Shaping a minibinder for a greasy patch on a recombinase

How do you cover a greasy protein surface that is bordered by charges? This site, on a putative site-specific recombinase from Staphylococcaceae, is built mostly from helices that display phenylalanine, tyrosine, leucine and methionine, with acidic and basic side chains around them. A partner has to fit the nonpolar surface closely enough to push water away, while giving any charge it covers something in return.

The target sequence, which may be one domain of the protein: MKGVWHMRKIGYARVPYTDQNLDNEITHLLINGCDLVFSEKVNIYSKEQIELKSCLEELKENDILVITDLKALGLTPKQFINFLDHEIISKNFHLEVLNLNINTQNDYGQYFIKVFNMLLESEKVLVQERTSNGLNAAREKGRKGGRPQKIEKSQKQYIKQLYDSDKYTGEEIAQMTGLSRTSIYRIIREIL

The starting minibinder, 64 residues long: MNEPLREFMREAARIFARREYELRRGGLPLKLREPENEEGRRIHREYEELVREARAEFARENGL

Here is the predicted structure of the unmutated complex.
């Protein structure tokens, strides 16, 4: 069995401190098939989410974190992208968001993950470009006749073919070729 | 897509459009793999419409 009897739905409910609807939220999660529910009221003076931490520590591989609404996590869209990567995808957990009718195991959920992974990749590329540009500017002040990357024309063509196939991300191409992601993106940007 | 999901994906598309512009100036256009199943392709087309709208919105806001 591929862990079917070990797969659990773990609910997390979060309401503002003054909200008296926490019990209703817990009941909603239980009705939707949660095996356990962690819950908390959040104090406006503290960002600490103790029950969320406990919930995440309770999750095991292939468990499903269930929330009613993305607002339960108290994250901005950018923070949610990072949460999804660090706390869910990287640990082989799953996420269900009831009001969106998304589960990361179904077709909408899988596409949802692809969109957010693409946004994460784009963020990493932008950060790398800013760092590289700063280092290159400092080096150019003290260096004359700097050379471009020493990559053969045939390898550049291969890299472009891999990218144009739509089968590989820039990170995958970097791993396949042994080059940095920054180098891969620069090669693909070049009109060879 | 239900309304709450559509609004959330519209915000994702706005982020994408800004980053796509930034990367085209000094980086790589972003690509999503085309989904293999029919429902996935339908979802992809719906998101592409949101991206098209976000690109147009970004262009108007920035004089492009």
């Amino acid at each position: 069995m591929k862990g079917v009897w070990h797969m659990r739905k773990i609910g997390y409910a979060r309401v503002p401190y003054t909200d008296q609807n926490l019990d209703n939220e817990i009941t909603h999660l239980l009705i939707n098939g949660c095996d356990l529910v962690f819950s908390e009221k959040v104090n406006i003076y503290s960002k600490e989410q103790i029950e969320l931490k406990s919930c995440l520590e309770e999750l095991k591989e292939n468990d499903i974190l269930v929330i009613t609404d993305l607002k339960a996590l108290g994250l901005t869209p950018k923070q949610f992208i990072n949460f999804l990567d660090h706390e869910i995808i990287s640990k082989n957990f799953h996420l269900e968001v009831l009001n969106l009718n998304i589960n990361t195991q179904n077709d909408y959920g899988q596409y949802f993950i692809k969109v957010f992974n693409m946004l994460l990749e784009s963020e990493k590329v932008l950060v790398q470009e800013r760092t590289s540009n700063g280092l290159n500017a400092a080096r150019e002040k003290g260096r004359k006749g700097g050379r471009p990357q020493k990559i053969e024309k045939s390898q550049k063509q291969y890299i472009k073919q891999l990218y144009d196939s739509d089968k590989y991300t820039g990170e995958e191409i970097a791993q396949m070729t042994g080059l940095s992601r920054t180098s891969i993106y620069r090669i693909i940007r070049e009109i060879l | 897509m239900n309304e709450p999901l559509r609004e959330f994906m519209r915000e994702a598309a706005r982020i994408f459009a800004r980053r796509e512009y930034e990367l085209r100036r000094g980086g790589l256009p972003l690509k999503l793999r085309e989904p293999e199943n029919e429902e996935g392709r339908r979802i992809h087309r719906e998101y592409e419409e949101l991206v098209r709208e976000a690109r147009a919105e970004f262009a108007r806001e920035n004089g492009l």

All structures and binding outcomes here are computed predictions, and none comes from a laboratory measurement.

The binder meets the target with two helices and the long loop between them. Its first helix runs across target residues such as F112, F116 and L119 and on toward L126. The loop passes over the target's K114 and M118, and the second helix sits by its Y108 and Y111. Each variant is made from, and compared with, the best design so far, called the working design. Swaps always refer to binder residues.

For I43->Y, the model expects binding to hold. In the second helix, I43 rests against the target's D107, Y108 and Y111. Tyrosine keeps both aromatic neighbours but lets go of D107, and small contacts come and go along the first helix. The larger, more polar side chain seems to offer no net advantage, so isoleucine stays.

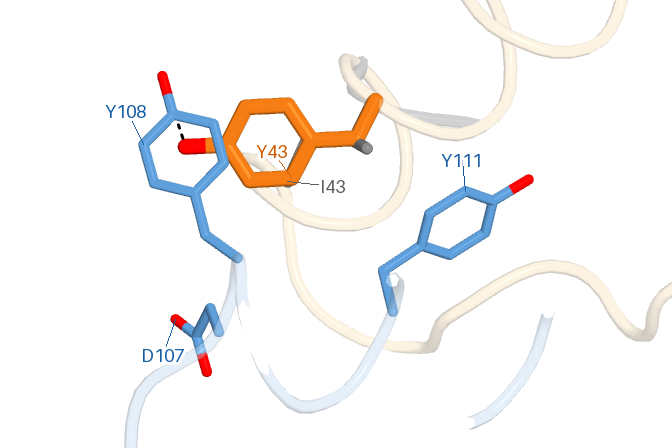
The I43->Y swap beside target D107, Y108 and Y111, with the old binder laid onto the new pose, the old side chain in gray, the new in orange and target residues in blue. Dashes in these pictures mark polar contacts in a single prediction; the text follows the consensus of the predictions, so the two can differ.

With R19->L installed, the binder is predicted to prove an equivalent one. R19, in the first helix, hydrogen bonds to the target's S122 and the backbone of L119, and forms a salt bridge with E123. Leucine trades these for contact with S122 and L126, while the pose shifts and binder R25 pairs with target E129. The gains may simply offset the losses, and the swap is not kept.

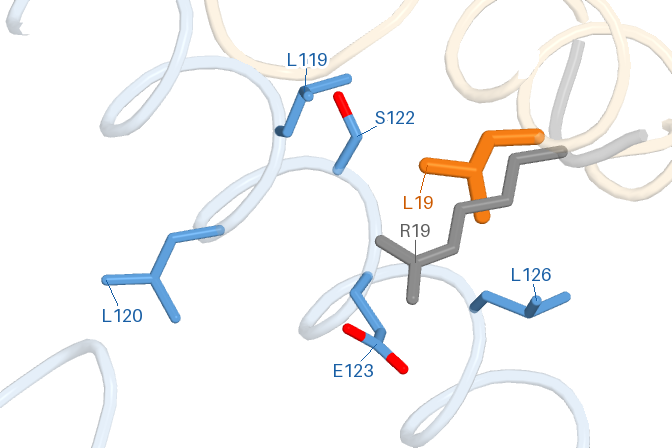
The R19->L swap among target L119, L120, S122, E123 and L126.

Introduce L32->Y and what you get is a decline in predicted binding. From the loop, L32 leans on the target's Y111, K114 and M118. The model cannot place the tyrosine variant with confidence, so there are no new contacts to interpret. Its hydroxyl may suit this largely nonpolar spot poorly, but that is a guess.

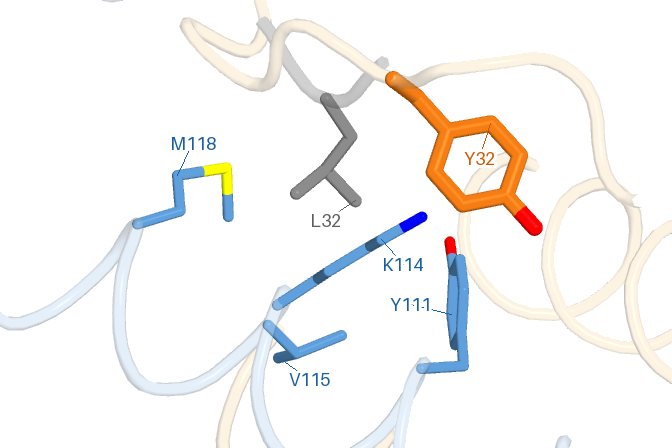
The L32->Y variant laid onto the earlier pose, with target Y111, K114, V115 and M118.

For L32->W, the model expects binding to rise sharply. Tryptophan keeps leucine's partners and also reaches the target's V115. The pose shifts, and binder L28 comes against target E129. Since tyrosine fares badly here, being aromatic is evidently not enough, and the broader indole ring probably covers the patch more fully. This variant becomes the working design.

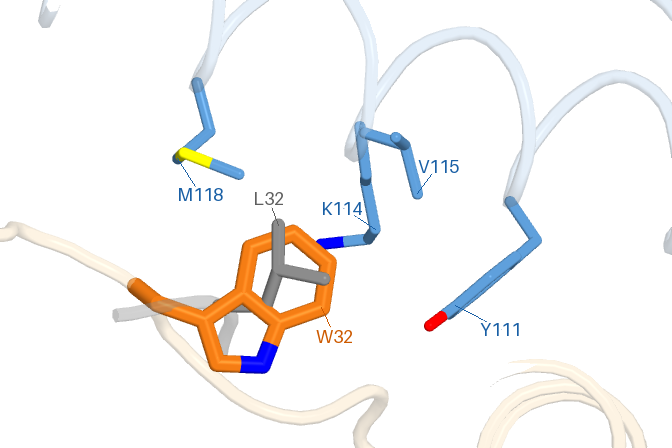
The L32->W swap with target Y111, K114, V115 and M118, the old binder laid onto the new pose.

With E22->N installed, the binder is predicted to be far inferior. In the working design, E22 of the first helix lies against the target's L126 and forms a salt bridge with R130. Asparagine is shorter and uncharged, and the variant yields no reliable pose. Losing the charge pair is a plausible cause in this particular design, and E22 stays.

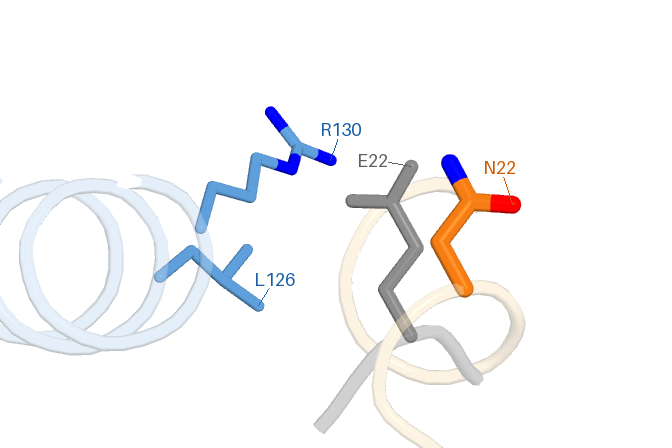
The E22->N variant laid onto the earlier pose, near target L126 and R130.

Introduce H44->L and you get a steep decline in modelled binding. H44, in the second helix, both touches the target's Y111 and hydrogen bonds to it. A leucine side chain cannot make that bond, and the model finds no convincing arrangement for the complex. This suggests that Y111 needs a polar partner as well as nonpolar cover, so histidine remains.

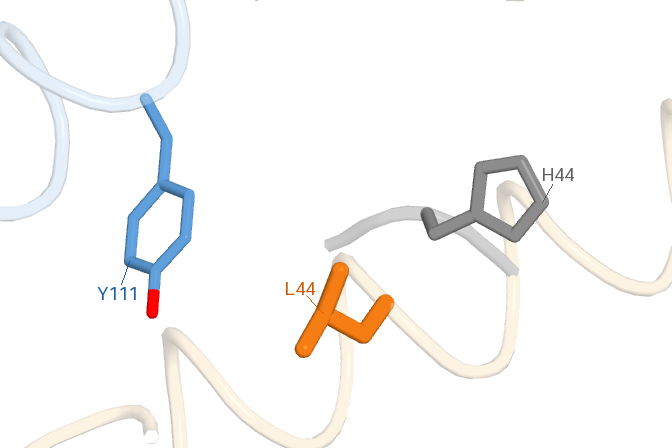
The H44->L swap next to target Y111.

For R33->P/N37->G, the model expects binding to rise a great deal. Both positions are in the loop. R33 has no lasting contact in the working design, whereas proline settles against the target's Y111, K114, V115 and M118, the patch W32 has been covering. W32 eases off Y111, and the backbone of binder E34 gains a hydrogen bond to K114. Position 37 only grazes target D107, before and after.

Proline restricts a backbone and glycine frees it, so together they may let the loop take a better-fitting shape. The visible gain centres on P33, but neither swap is tested alone. Both are carried into the working design.

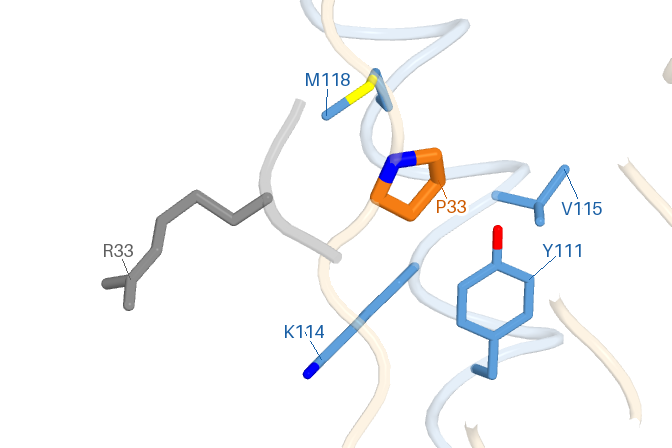
The R33->P swap with target Y111, K114, V115 and M118, the old binder laid onto the new pose.

With L30->F/W32->Q installed, the binder is expected to prove much weaker. L30 rests on the target's M118, and W32 now only brushes Y111 and M118. Neither replacement holds a contact, and the first helix loses some of its hold on target P77 and F116. The original residues may support the loop's shape, though the damage cannot be assigned to either swap. Both are dropped.

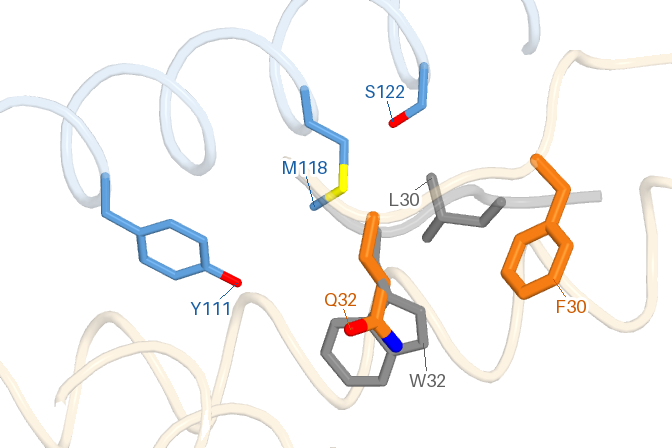
The L30->F/W32->Q swaps near target Y111, M118 and S122.

Introduce E11->I and the result is a large fall in predicted binding. E11, in the first helix, sits against the target's P77, while isoleucine finds no steady partner. Binder F8 also loses target F80, and binder R42 loses Y108. These modest changes do not fully explain so large a drop, but they show that a greasier side chain need not make more contact. E11 stays.

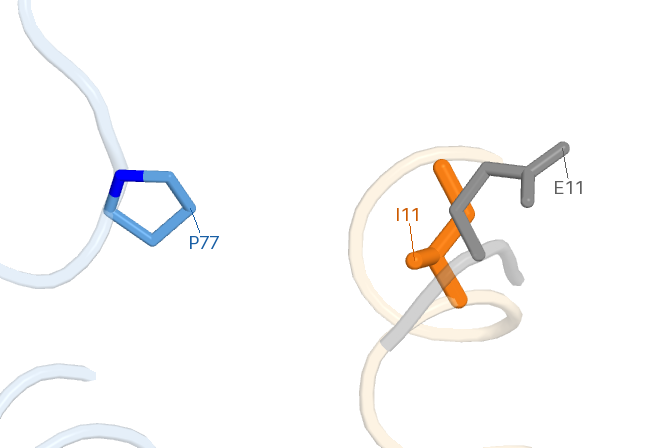
The E11->I swap beside target P77.

For G26->R, the model expects binding to fall. At the end of the first helix, glycine hardly reaches the target's E129, whereas arginine lies against it and forms a salt bridge. Farther back along that helix, however, F8 loses target P77 and M9 loses target F116. A charge pair at the rim may be worth less than that nonpolar packing, and the working design is unchanged.

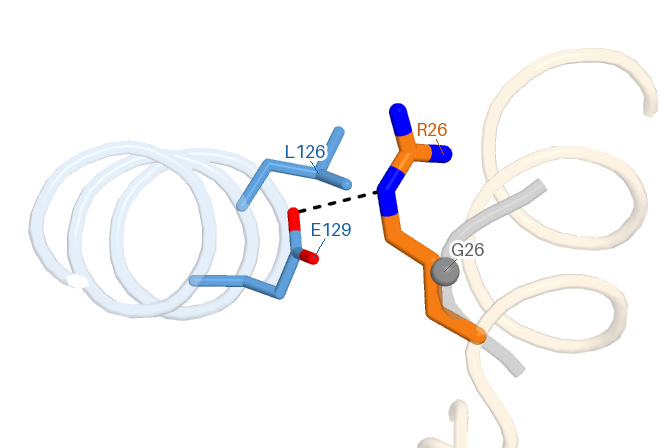
The G26->R swap with target L126 and E129.

With A12->L/F16->Y installed, the binder is predicted to come out inferior. In the first helix, leucine adds the target's F112 to alanine's contact with F116, while position 16 moves from target L119 to M118. Binder F8 gains target L100, but N2 and L5 lose it, L5 also loses F112, and binder E39 ends up near the like charge of D107. Extra bulk may be lifting the start of the helix away, though either swap could be responsible. Neither is kept.

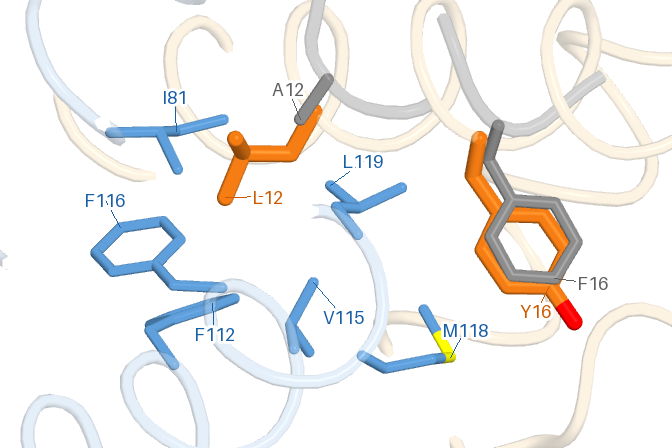
The A12->L/F16->Y swaps among target I81, F112, V115, F116, M118 and L119.

Introduce G26->R/I43->F and what you get is an improvement in predicted binding. R26 again pairs with the target's E129, and also touches L126, though it sits near the positive R130. F43 keeps isoleucine's contacts with target Y108 and Y111 and extends to F112.

G26->R alone lowers predicted binding in this same working design, so the comparison points to F43 as the source of the gain, at least alongside R26. Its ring probably completes an aromatic cluster. Tyrosine at this position, tried in the starting design, does not reach F112 and brings no benefit. Both swaps join the working design.

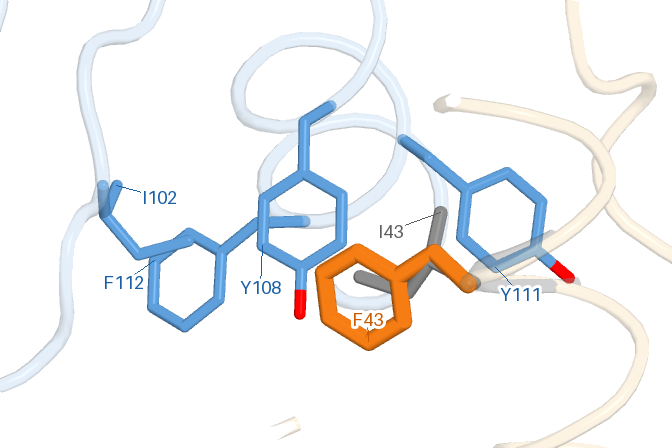
The I43->F swap with target I102, Y108, Y111 and F112.

For I15->V/E46->Y, the model expects binding to drop. I15, in the first helix, spans the target's K78 and L119, and the shorter valine retains only L119. In the second helix, E46 skims target Y108, and tyrosine makes no stable contact. Thinner packing at position 15 is a reasonable explanation, but the swaps are not separated, and the pair is set aside.

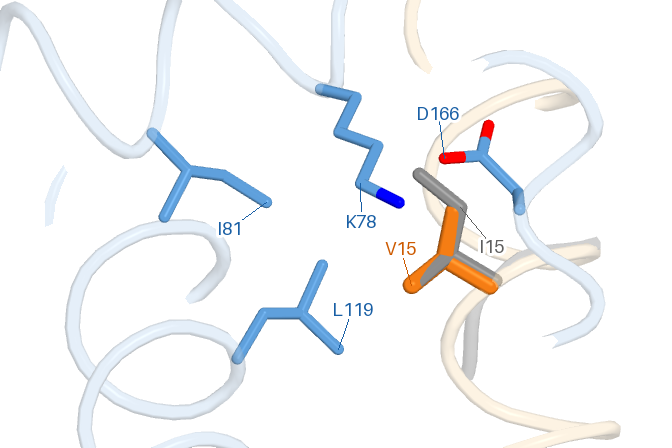
The I15->V swap near target K78, I81, L119 and D166.

With N2->L/R26->A installed, the binder is expected to prove about equivalent. Near the binder's amino terminus, leucine still touches the target's L100 but gives up asparagine's hydrogen bond to the N99 backbone. Alanine stays against target E129 without the salt bridge and loses L126. It also removes a positive charge near target R130, which now pairs with binder E22. These trades may cancel, and the working design stands.

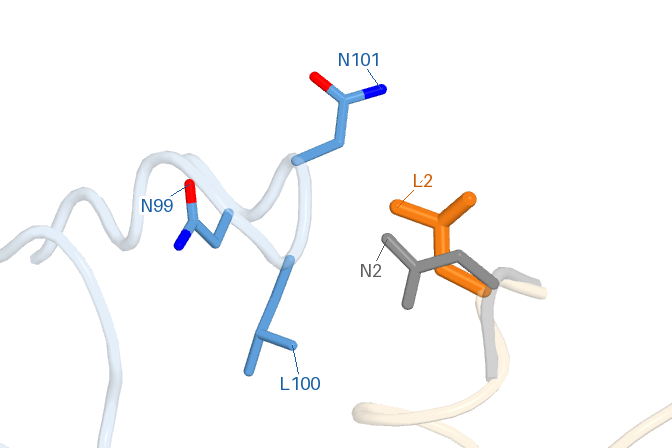
The N2->L swap beside target N99, L100 and N101.

Introduce E22->S/R42->K and you get no real shift in computed binding. Serine gives up E22's contact with the target's L126, and lysine loses R42's faint touch on Y108 from the second helix. The contrast with E22->N is instructive: that swap removes a salt bridge to R130, which E22 does not make in the present working design. A position's value probably depends on its setting, although the replacements also differ. Neither swap is kept.

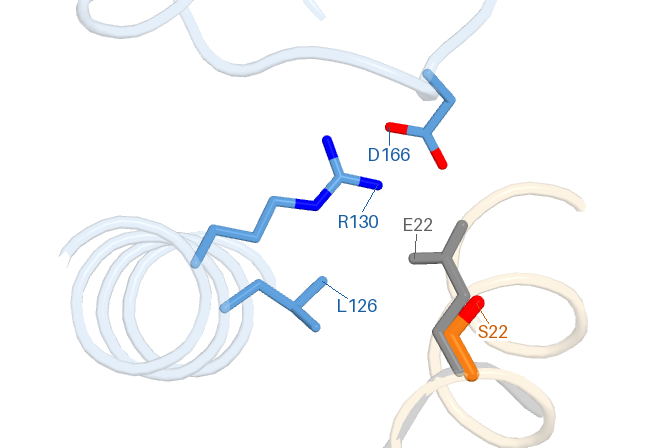
The E22->S swap with target L126, R130 and D166.

For P35->M/F43->I, the model expects binding to fall steeply. In the loop, methionine adds the target's D107 and K114 to proline's contact with Y111. Isoleucine at 43 also picks up D107 but loses F112. Meanwhile binder N2 and L5 come away from target L100, and the hydrogen bond to N99 disappears. New contacts at the polar edge apparently cannot replace that packing, and losing proline may loosen the loop as well. The two effects cannot be separated here.

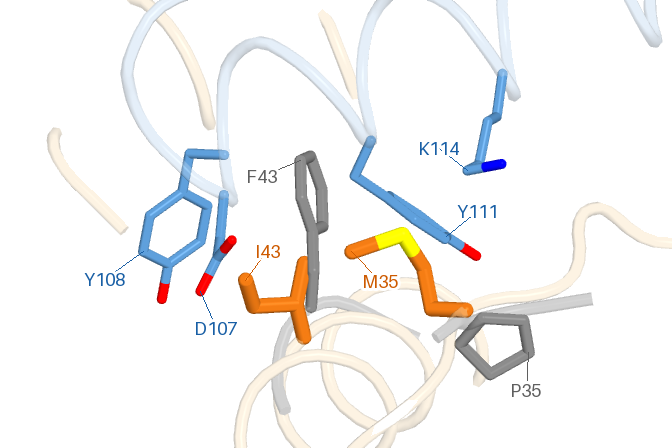
The P35->M/F43->I swaps with target D107, Y108, Y111 and K114, the old binder laid onto the new pose.

The best design overall carries G26->R/L32->W/R33->P/N37->G/I43->F. It is predicted to bind far better than the start, and its interface is modelled with confidence.

Its sequence: MNEPLREFMREAARIFARREYELRRRGLPLKWPEPEGEEGRRFHREYEELVREARAEFARENGL

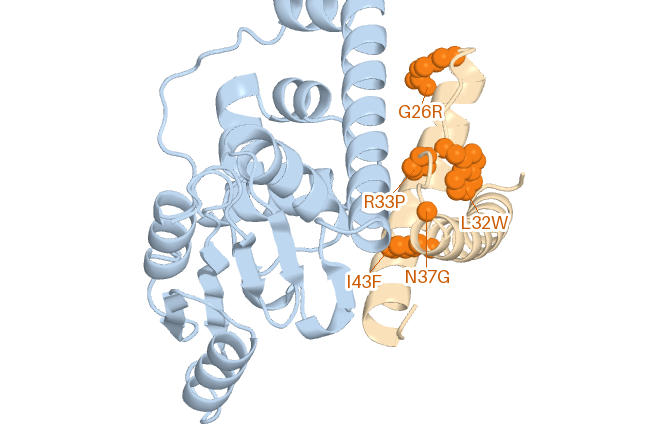
The whole final complex, with the target in pale blue, the binder in pale orange and side chains that differ from the start as orange spheres.

The predictions favor a binder that covers this target's nonpolar surface with closely fitted side chains. In the first helix, L5, F8, M9 and a small A12 gather around the target's F112 and F116, while I15 and F16 cover L119. In the second helix, they favor phenylalanine at 43, against target Y108, Y111 and F112, and histidine at 44 to hydrogen bond with Y111. The preferred loop combines L30, W32, P33, P35 and G37, with P33 lying on the patch formed by target Y111, K114, V115 and M118.

Charge pairs at the rim look more negotiable. Variants lacking the binder's R19 or R26 salt bridges can hold their predicted binding, though glutamate is favored at 11, and at 22 in the design where asparagine would cost it the pairing with target R130. The predictions argue against tyrosine at 32, leucine at 44, and added bulk at 12 and 16 together. Above all, they disfavor gaining a contact at the edge at the price of packing in the nonpolar centre.